# Two Helices Against a Molybdopterin Synthase Subunit

The target is the catalytic subunit of a bacterial molybdopterin synthase, an enzyme that helps build the molybdenum cofactor. The sequence used here may be one domain of it.

Target sequence: MNPLFKISTSPLEALDLRGSLADEKAGGYVSFEGWVRDCNEGHEVISLEYEVYAELAEKEGSRILSEVTGKFGVRGARCFHRVGHLNLGEMAVWVGVTAVHRDNAFLACRYIIDEVKKRVPIWKKEHYQSGDSGWVGSSPASTGDPDSQPSQ

The binder is a 70-residue minibinder that meets the target with two helices.

Starting design: MSLEEKLAKVARKIARTQARHLKFIGKFGKALAKPQTAKNRKKKAKYLKKADETMDDLNKYDREQARLKQ

The predicted pose of the binder on its target:
């Protein structure tokens, strides 16, 4: 298997994502697509753009995909995350998994997207109509994310 | 040291370093979400550097683990 995590500045819809996982020995294919929704409150265009973060994000994503092979025995696993300017409805993330047994593909796909959202340093950068920008994550109550900093 | 003991040791290093890495990522994100004063920019840069360093450590331990499993 050759797992692949990539940050893409180009629309994911233009890529042959499923075809990249073609495998005669896989009995199942499972995918997840995350689509851009509005940020609430109306007029926001969500843009995720971190060229400085891309190397770290790809290192972290590659680690997640390597874990998947060991944990679930899947045949193929790939994840592409779009960054830059996205309009409503555009695909922000795609996860694809192939496996002999469908249960492993479902578990792996779930694991990949959950770990990507937890570990990969991609944040939404909000662009306002005025051309200013700001971070959407400054409203901590919305996600309820715990800061859970375990003591060392 | 036996192969089993070496594998257990590297697994513990990975787990500890992963926990520290996630902590630094969280702190980077918190600093990123604040007004970008000089203080908060300094925190942002500090935690990004620490996250990058712990990722390098994790990659090193991953290679060690792979070598032991050959």
């Amino acid at each position: 298997m050759n797992p692949l995590f990539k940050i893409s500045t180009s629309p994911l819809e233009a890529l042959d994502l499923r075809g990249s996982l073609a495998d005669e020995k896989a009995g199942g294919y499972v995918s997840f697509e995350g689509w851009v929704r509005d940020c609430n409150e109306g007029h926001e265009v969500i843009s995720l753009e971190y060229e400085v973060y891309a190397e770290l994000a790809e290192k972290e994503g590659s680690r997640i995909l390597s874990e998947v092979t060991g944990k679930f025995g899947v045949r193929g696993a790939r994840c592409f995350h779009r960054v830059g300017h996205l309009n409503l409805g555009e695909m922000a993330v795609w996860v694809g998994v192939t496996a002999v047994h469908r249960d492993n593909a479902f578990l792996a796909c779930r694991y990949i997207i959950d770990e990507v959202k937890k570990r990969v340093p991609i944040w939404k950068k909000e662009h306002y109509q005025s051309g200013d920008s700001g971070w959407v994550g400054s409203s901590p109550a919305s996600t309820g994310d715990p800061d859970s900093q375990p003591s060392q | 040291m036996s192969l089993e003991e070496k594998l257990a040791k590297v697994a513990r290093k990975i787990a500890r370093t992963q926990a520290r890495h996630l902590k630094f990522i969280g702190k980077f994100g918190k600093a990123l979400a604040k007004p970008q004063t000089a203080k908060n920019r300094k925190k942002k840069a500090k935690y990004l550097k620490k996250a990058d360093e712990t990722m390098d450590d994790l990659n090193k331990y991953d290679r060690e683990q792979a070598r032991l499993k050959q």

Helix 1 lays a mostly greasy stripe on the target. The binder's L22 packs on the target's R119, I25 on P121, F28 on Y53 and W123, and L32 on W123 and W135. Two polar residues join in: Q18 hydrogen-bonds to R63, and H21 to E60.

Helix 2 mixes grease and charge. L48 packs on the target's Y53, L58 on R63, and M55 on L56, K59, E60 and R63. Around them, D52 and D56 form salt bridges with K59, and D62 forms one with R63.

Structures and outcomes alike are computed, not measured: every change in binding below reflects how a structure prediction model rates that variant's interface. Each mutation is made on the current lead, which at first is the starting design.

## 1. A33S

The binder's A33, on helix 1, has no steady contact with the target. This mutation swaps its methyl group for a small hydroxyl-bearing side chain.

The A33S design is predicted to grip the target just as firmly as the current lead, which stays in place. S33 only grazes the target's W135. A small change at the margin of the interface probably has little to act on.

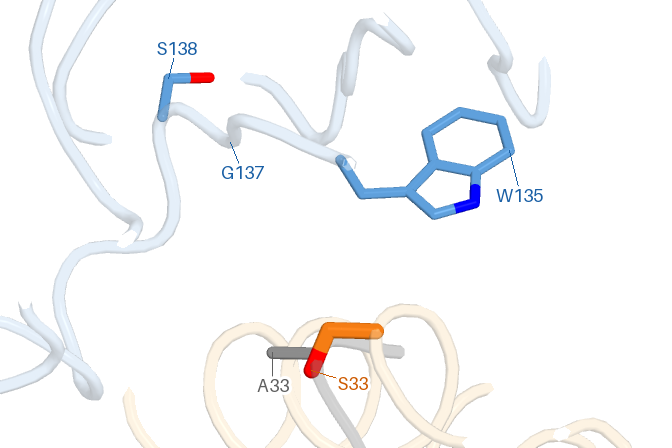
Close-up of A33S, with the old side chain in gray, the new one in orange and the target's W135, G137 and S138 in blue. In every panel, a dashed line is a polar contact in that particular model; a bond that most other predictions lack is treated as absent in the text.

## 2. H21T

H21 sits on helix 1 and hydrogen-bonds to the target's E60. Threonine is smaller, though still able to hydrogen-bond.

Variant: H21T. Predicted verdict: destabilizing for binding, so the current lead stays. T21 packs on the target's L56 but no longer bonds to E60, and the binder's M55 loses its packing on R63. The lost polar contact likely costs more than the new one returns.

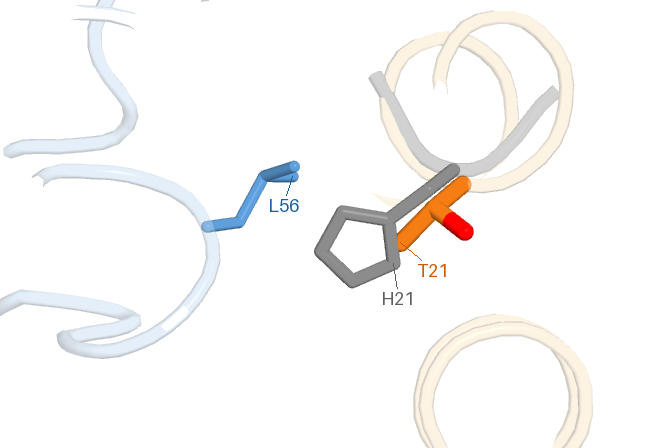
Close-up of H21T beside the target's L56, with the old binder laid onto the new pose.

## 3. K30S

K30, on helix 1, lightly brushes the target's D147. Serine removes both the length and the positive charge.

The binder bearing K30S is predicted to stick to the target about as well as the current lead, which is kept. S30 has no steady contact, while the binder's H21 gains some packing on E60. The original lysine was probably too loosely engaged for its charge to matter much.

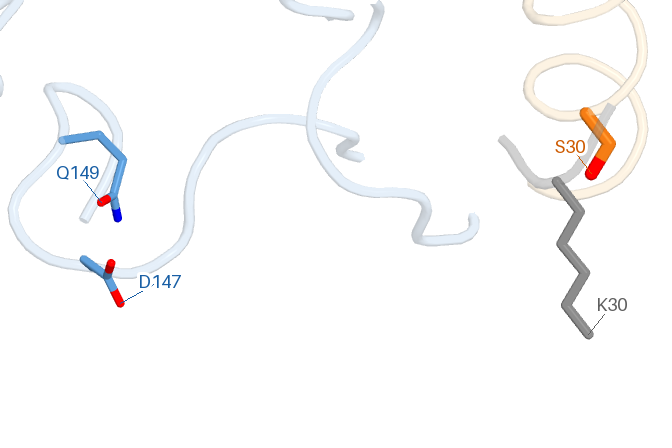
Close-up of K30S, with the target's D147 and Q149.

## 4. L58E

L58, on helix 2, packs on the target's R63. Glutamate puts a negative charge among the target's basic side chains.

As a result of L58E, affinity toward the target is predicted to be lost, and the lead does not change. E58 does form a salt bridge with K59, but the whole pose shifts. H21 and I25 pick up packing on Y53, and H21 also on L56, while the hydrogen bonds from Q18 to R63 and from H21 to E60 disappear, as does L22's packing on R119. One new charge pair apparently doesn't pay for that rearrangement.

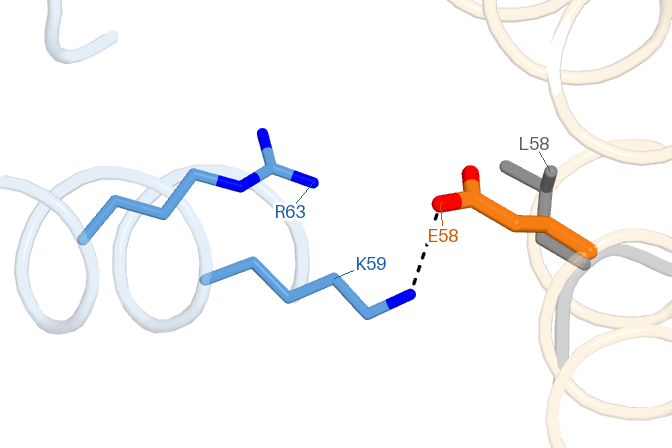
Close-up of L58E with the target's K59 and R63, the old binder laid onto the new pose.

## 5. H21I

Position 21 comes up again, with the lead's histidine still hydrogen-bonded to the target's E60. Isoleucine is greasy and cannot make that bond through its side chain.

Introduced into this binder, H21I is a predicted setback for binding, and the lead is retained. I21 packs on L56, as threonine did, and the pose shifts. I25 and A51 now pack on Y53, and A51's backbone hydrogen-bonds to it, but L22 loses R119 and M55 loses E60 and R63. Both replacements at this position give up the bond to E60, a plausible shared cause.

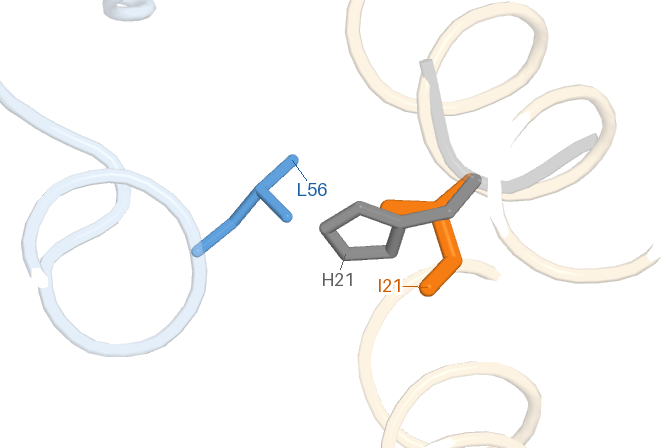
Close-up of H21I beside the target's L56, with the old binder laid onto the new pose.

## 6. D62I

D62, on helix 2, forms a salt bridge with the target's R63. Isoleucine replaces the negative charge with a greasy side chain.

Here D62I is examined, and binding is predicted to be strongly diminished by it; the lead stands. The model can no longer place the binder with confidence, so no new contacts can be read. Leaving R63 without its opposite charge is the likely problem.

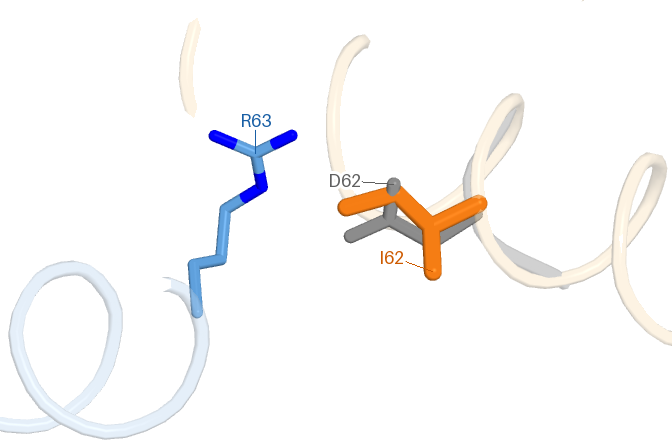
Close-up of D62I near the target's R63, with the variant laid onto the earlier design's pose.

## 7. D62H

The same aspartate, and the same salt bridge to R63, is tested with histidine, which is polar but carries no negative charge.

D62H yields a binder predicted to grip the target far less firmly than the current lead, which remains. Again the modelled placement is too uncertain to interpret. With a greasy and a polar replacement both failing in the predictions, the negative charge looks like what matters at position 62.

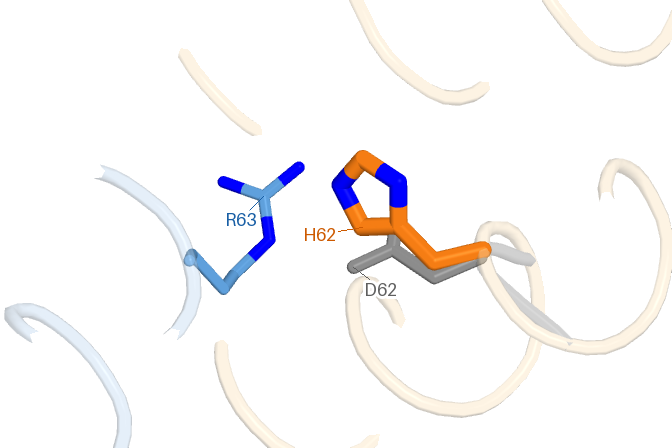
Close-up of D62H near the target's R63, with the variant laid onto the earlier design's pose.

## 8. Q18R

Q18, near the start of helix 1, hydrogen-bonds to the target's R63. Arginine is longer and positively charged.

Variant: Q18R. Predicted verdict: destabilizing for binding, with the lead unchanged. The model settles on no reliable arrangement. A positive charge brought close to the target's R63 and R119 would probably be repelled.

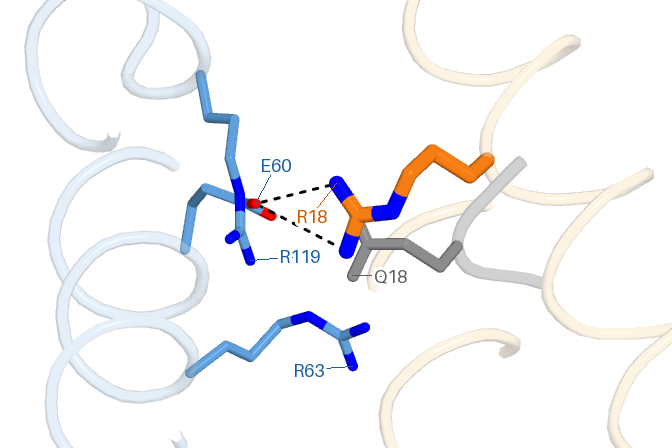
Close-up of Q18R, with the target's E60, R63 and R119.

## 9. L32N

L32, on helix 1, packs on the target's W123 and W135. Asparagine is shorter, polar and uncharged.

The binder bearing L32N is predicted to stick to the target about as well as the current lead, which is kept. N32 makes only slight contact with E51 and W123. The contacts alone don't explain why losing the leucine's packing costs so little.

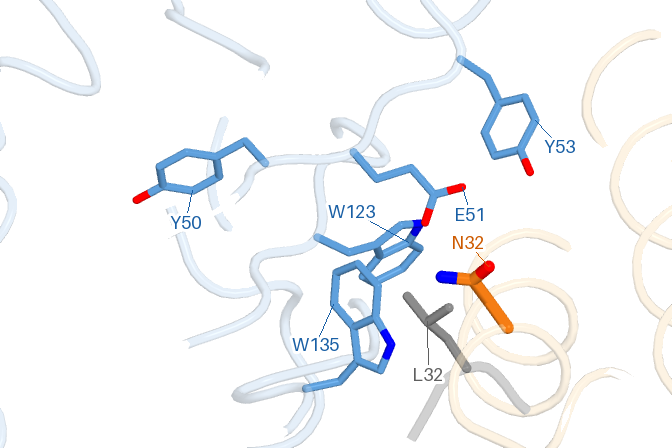
Close-up of L32N, with the target's Y50, E51, Y53, W123 and W135.

## 10. L32K

Position 32 is tried once more, from the same leucine packed on W123 and W135. Lysine brings a long chain ending in a positive charge.

As a result of L32K, affinity toward the target is predicted to be gained, and by a large margin. This design becomes the current lead. K32 forms a salt bridge with E51 and packs on E51 and W123. Elsewhere, Q18 adds a hydrogen bond to E60 while H21 loses its own. Since the uncharged asparagine brought no such gain, the positive charge opposite E51 is the likely source.

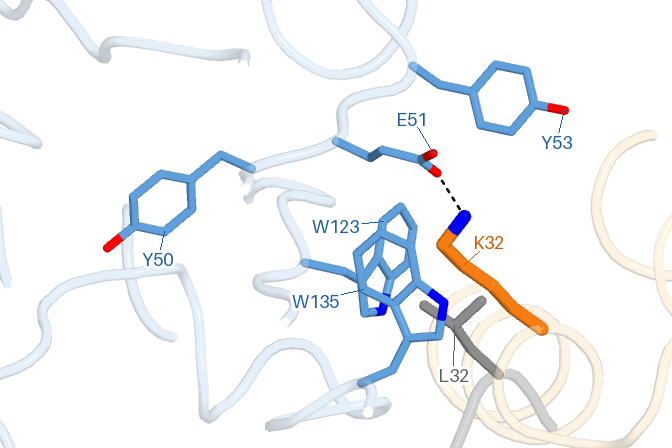
Close-up of L32K, with the target's Y50, E51, Y53, W123 and W135.

## 11. M55E

With K32 in place, M55 on helix 2 packs on the target's L56, K59, E60 and R63. Glutamate is of similar length but negatively charged.

Introduced into this binder, M55E is a severe setback for binding by prediction, so the K32 design stays in the lead. E55 still packs on L56, K59 and E60, and its side chain hydrogen-bonds to E60's backbone. But it loses R63 and holds its charge close to the like charge of E60, and that repulsion probably hurts.

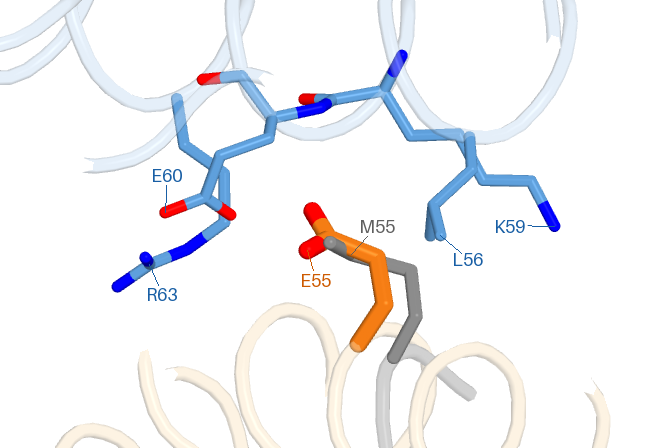
Close-up of M55E, with the target's L56, K59, E60 and R63.

## 12. N59L

N59, on helix 2, makes only passing contact with the target's K59 and R63. Leucine is greasier and cannot hydrogen-bond through its side chain.

Here N59L is examined, and binding is predicted to be enhanced by it, a plain improvement. The lead now carries both K32 and L59. L59 packs on K59 and R63, whose long side chains have greasy stretches below their charges. Firmer packing there is the likely benefit.

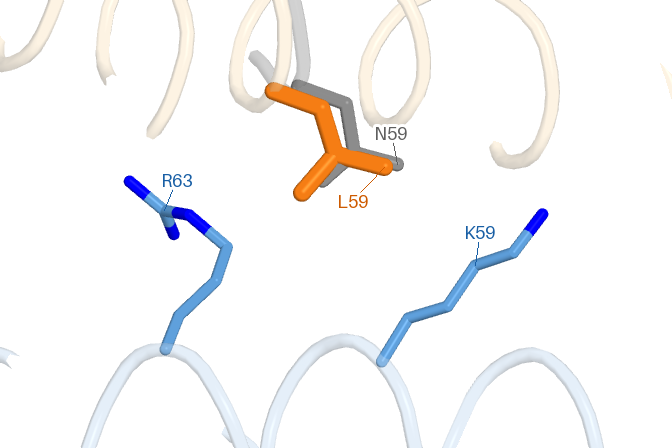
Close-up of N59L, with the target's K59 and R63.

## 13. A19K

A19, on helix 1, has no steady contact with the target. Lysine adds length and positive charge.

A19K yields a binder predicted to grip the target about as firmly as the current lead, which is not replaced. K19 makes no steady contact either, so the mutation probably falls outside the working interface.

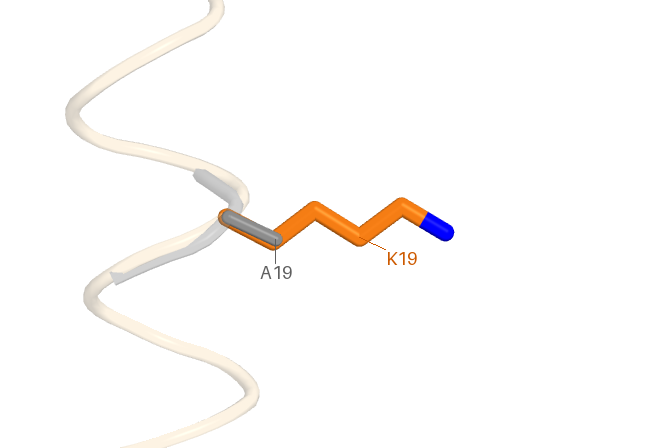
Close-up of A19K, where no target residue is close enough to be drawn.

## 14. D56P

In the current lead, D56 on helix 2 only lightly touches the target's K59. Proline removes the charge and also constrains the backbone.

Variant: D56P. Predicted verdict: strongly destabilizing for binding; the lead holds. P56 has no steady contact and the pose shifts, although D52 gains a salt bridge with K59. Proline fits poorly inside helices, so damage to helix 2 is a more likely cause than the loss of one weak contact.

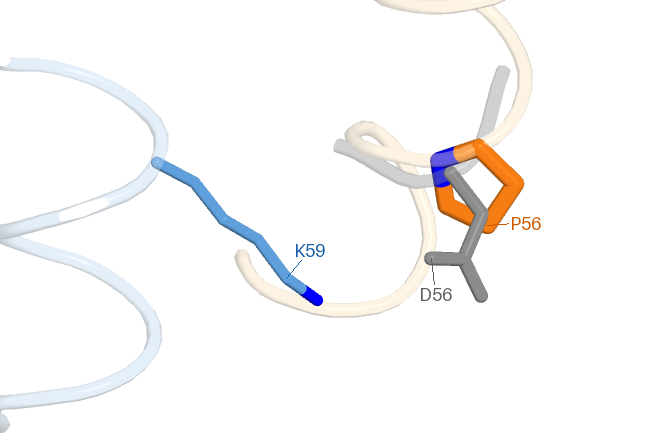
Close-up of D56P, with the target's K59.

## 15. I25Y

I25, on helix 1, packs on the target's P121. Tyrosine is larger, aromatic and carries a hydroxyl.

The binder bearing I25Y is predicted to stick to the target far worse than the current lead, which continues. Y25 packs on W123 instead, and the pose shifts. Q18 loses its bond to E60, H21 its packing on L56, and L22 its packing on R119. The extra bulk probably forces the helix out of place.

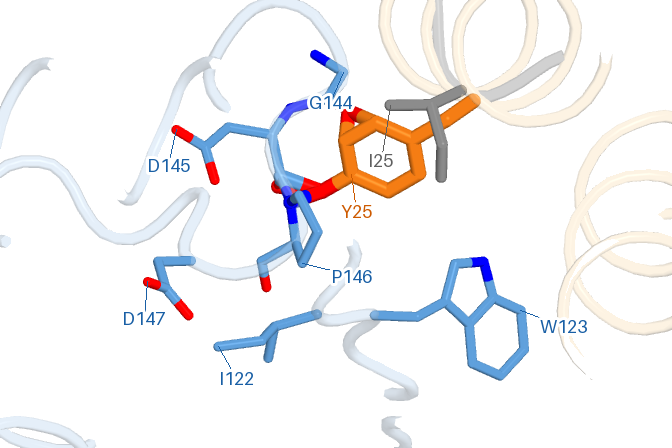
Close-up of I25Y with the target's I122, W123, G144, D145, P146 and D147, the old binder laid onto the new pose.

## 16. Q18I

In the current lead, Q18 hydrogen-bonds to both E60 and R63 of the target. Isoleucine offers a greasy side chain with no hydrogen-bonding group.

As a result of Q18I, affinity toward the target is predicted to be lost, and heavily; the lead is unchanged. No dependable placement emerges from the model. A side chain that can't satisfy either charged neighbor is the likely weakness.

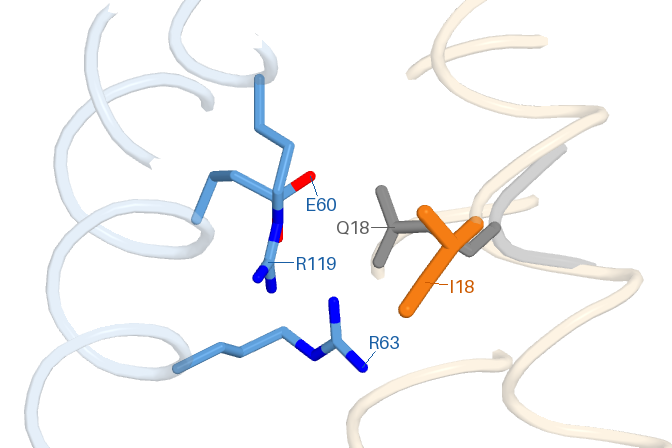
Close-up of Q18I with the target's E60, R63 and R119, the variant laid onto the earlier design's pose.

## 17. H21I

This mutation returns on a changed background. With K32 and L59 present, H21 packs on the target's L56 rather than bonding to E60.

Introduced into this binder, H21I is predicted to be a large setback for binding, and the lead is kept. I21 has no steady contact. I25 gains packing on W123, but M55 and L59 both lose R63. Why isoleucine fails to keep hold of L56 is not clear from the contacts.

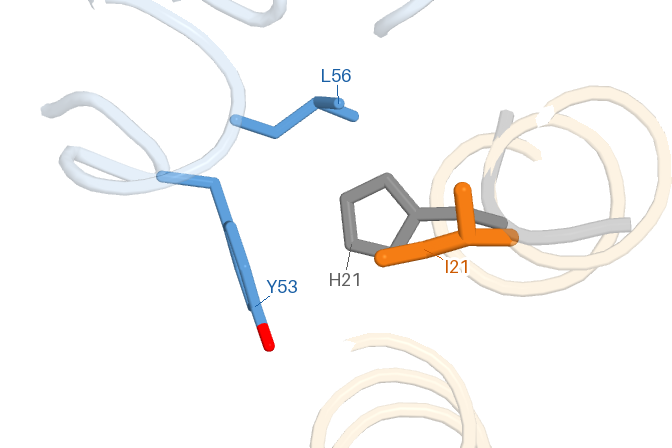
Close-up of H21I with the target's Y53 and L56, the old binder laid onto the new pose.

## 18. Q18W

Q18 still hydrogen-bonds to the target's E60 and R63. Tryptophan is large and aromatic.

Here Q18W is examined, and binding is predicted to be greatly diminished by it. W18 packs on R119, displacing L22 from that contact. H21 trades L56 for packing and a hydrogen bond with E60, and D52 gains a salt bridge with K59. Even so, losing both of glutamine's bonds probably weighs more.

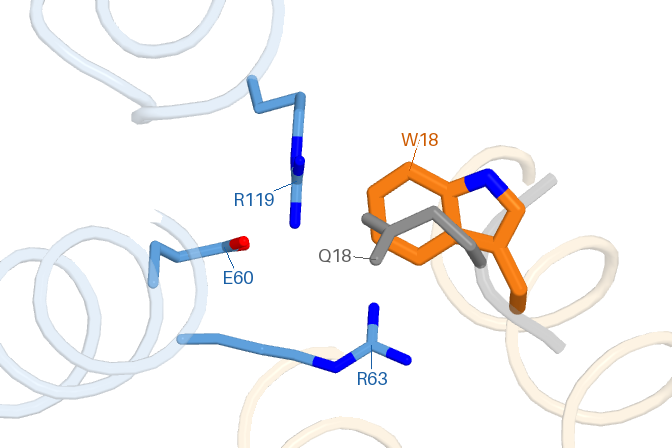
Close-up of Q18W, with the target's E60, R63 and R119.

## The final design

The best design overall is the starting binder with L32K and N59L, predicted to bind far better than the original.

Final design: MSLEEKLAKVARKIARTQARHLKFIGKFGKAKAKPQTAKNRKKKAKYLKKADETMDDLLKYDREQARLKQ

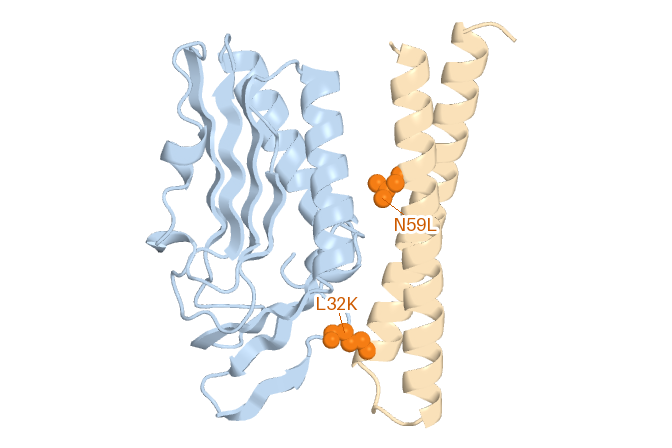
The whole final complex, with the target in pale blue, the binder in pale orange and the side chains that differ from the start, K32 and L59, as orange spheres.

## What this target wants from a binder

The predictions favor matching charge to charge, and grease to the surfaces between. Opposite the target's E51, position 32 favors a long, positive side chain: lysine brings a large gain, while neutral asparagine merely equals leucine. Opposite R63, position 62 favors a negative charge, since neither isoleucine nor histidine can stand in for aspartate.

Position 18 favors glutamine, a neutral polar residue that can bond to both E60 and R63. Positive, greasy and bulky aromatic replacements all fare worse. Position 21 favors histidine over threonine or isoleucine, though its contacts change with the background, so the reason is less settled.

On helix 2, positions 55, 58 and 59 favor greasy side chains, which can pack along K59 and R63. Glutamate does poorly at 55 and 58, even where it finds a lysine partner. L59 helps, but it was only tried with K32 already present. On helix 1, position 25 favors a compact greasy residue against P121 over bulky tyrosine.

What to avoid, then, is positive charge beside R63 and R119, negative charge beside E60, and proline within helix 2. Positions 19, 30 and 33 tolerate the single changes tried there, so they seem to offer little leverage. All of this remains a set of predictions, and whether any of these designs binds is still unknown.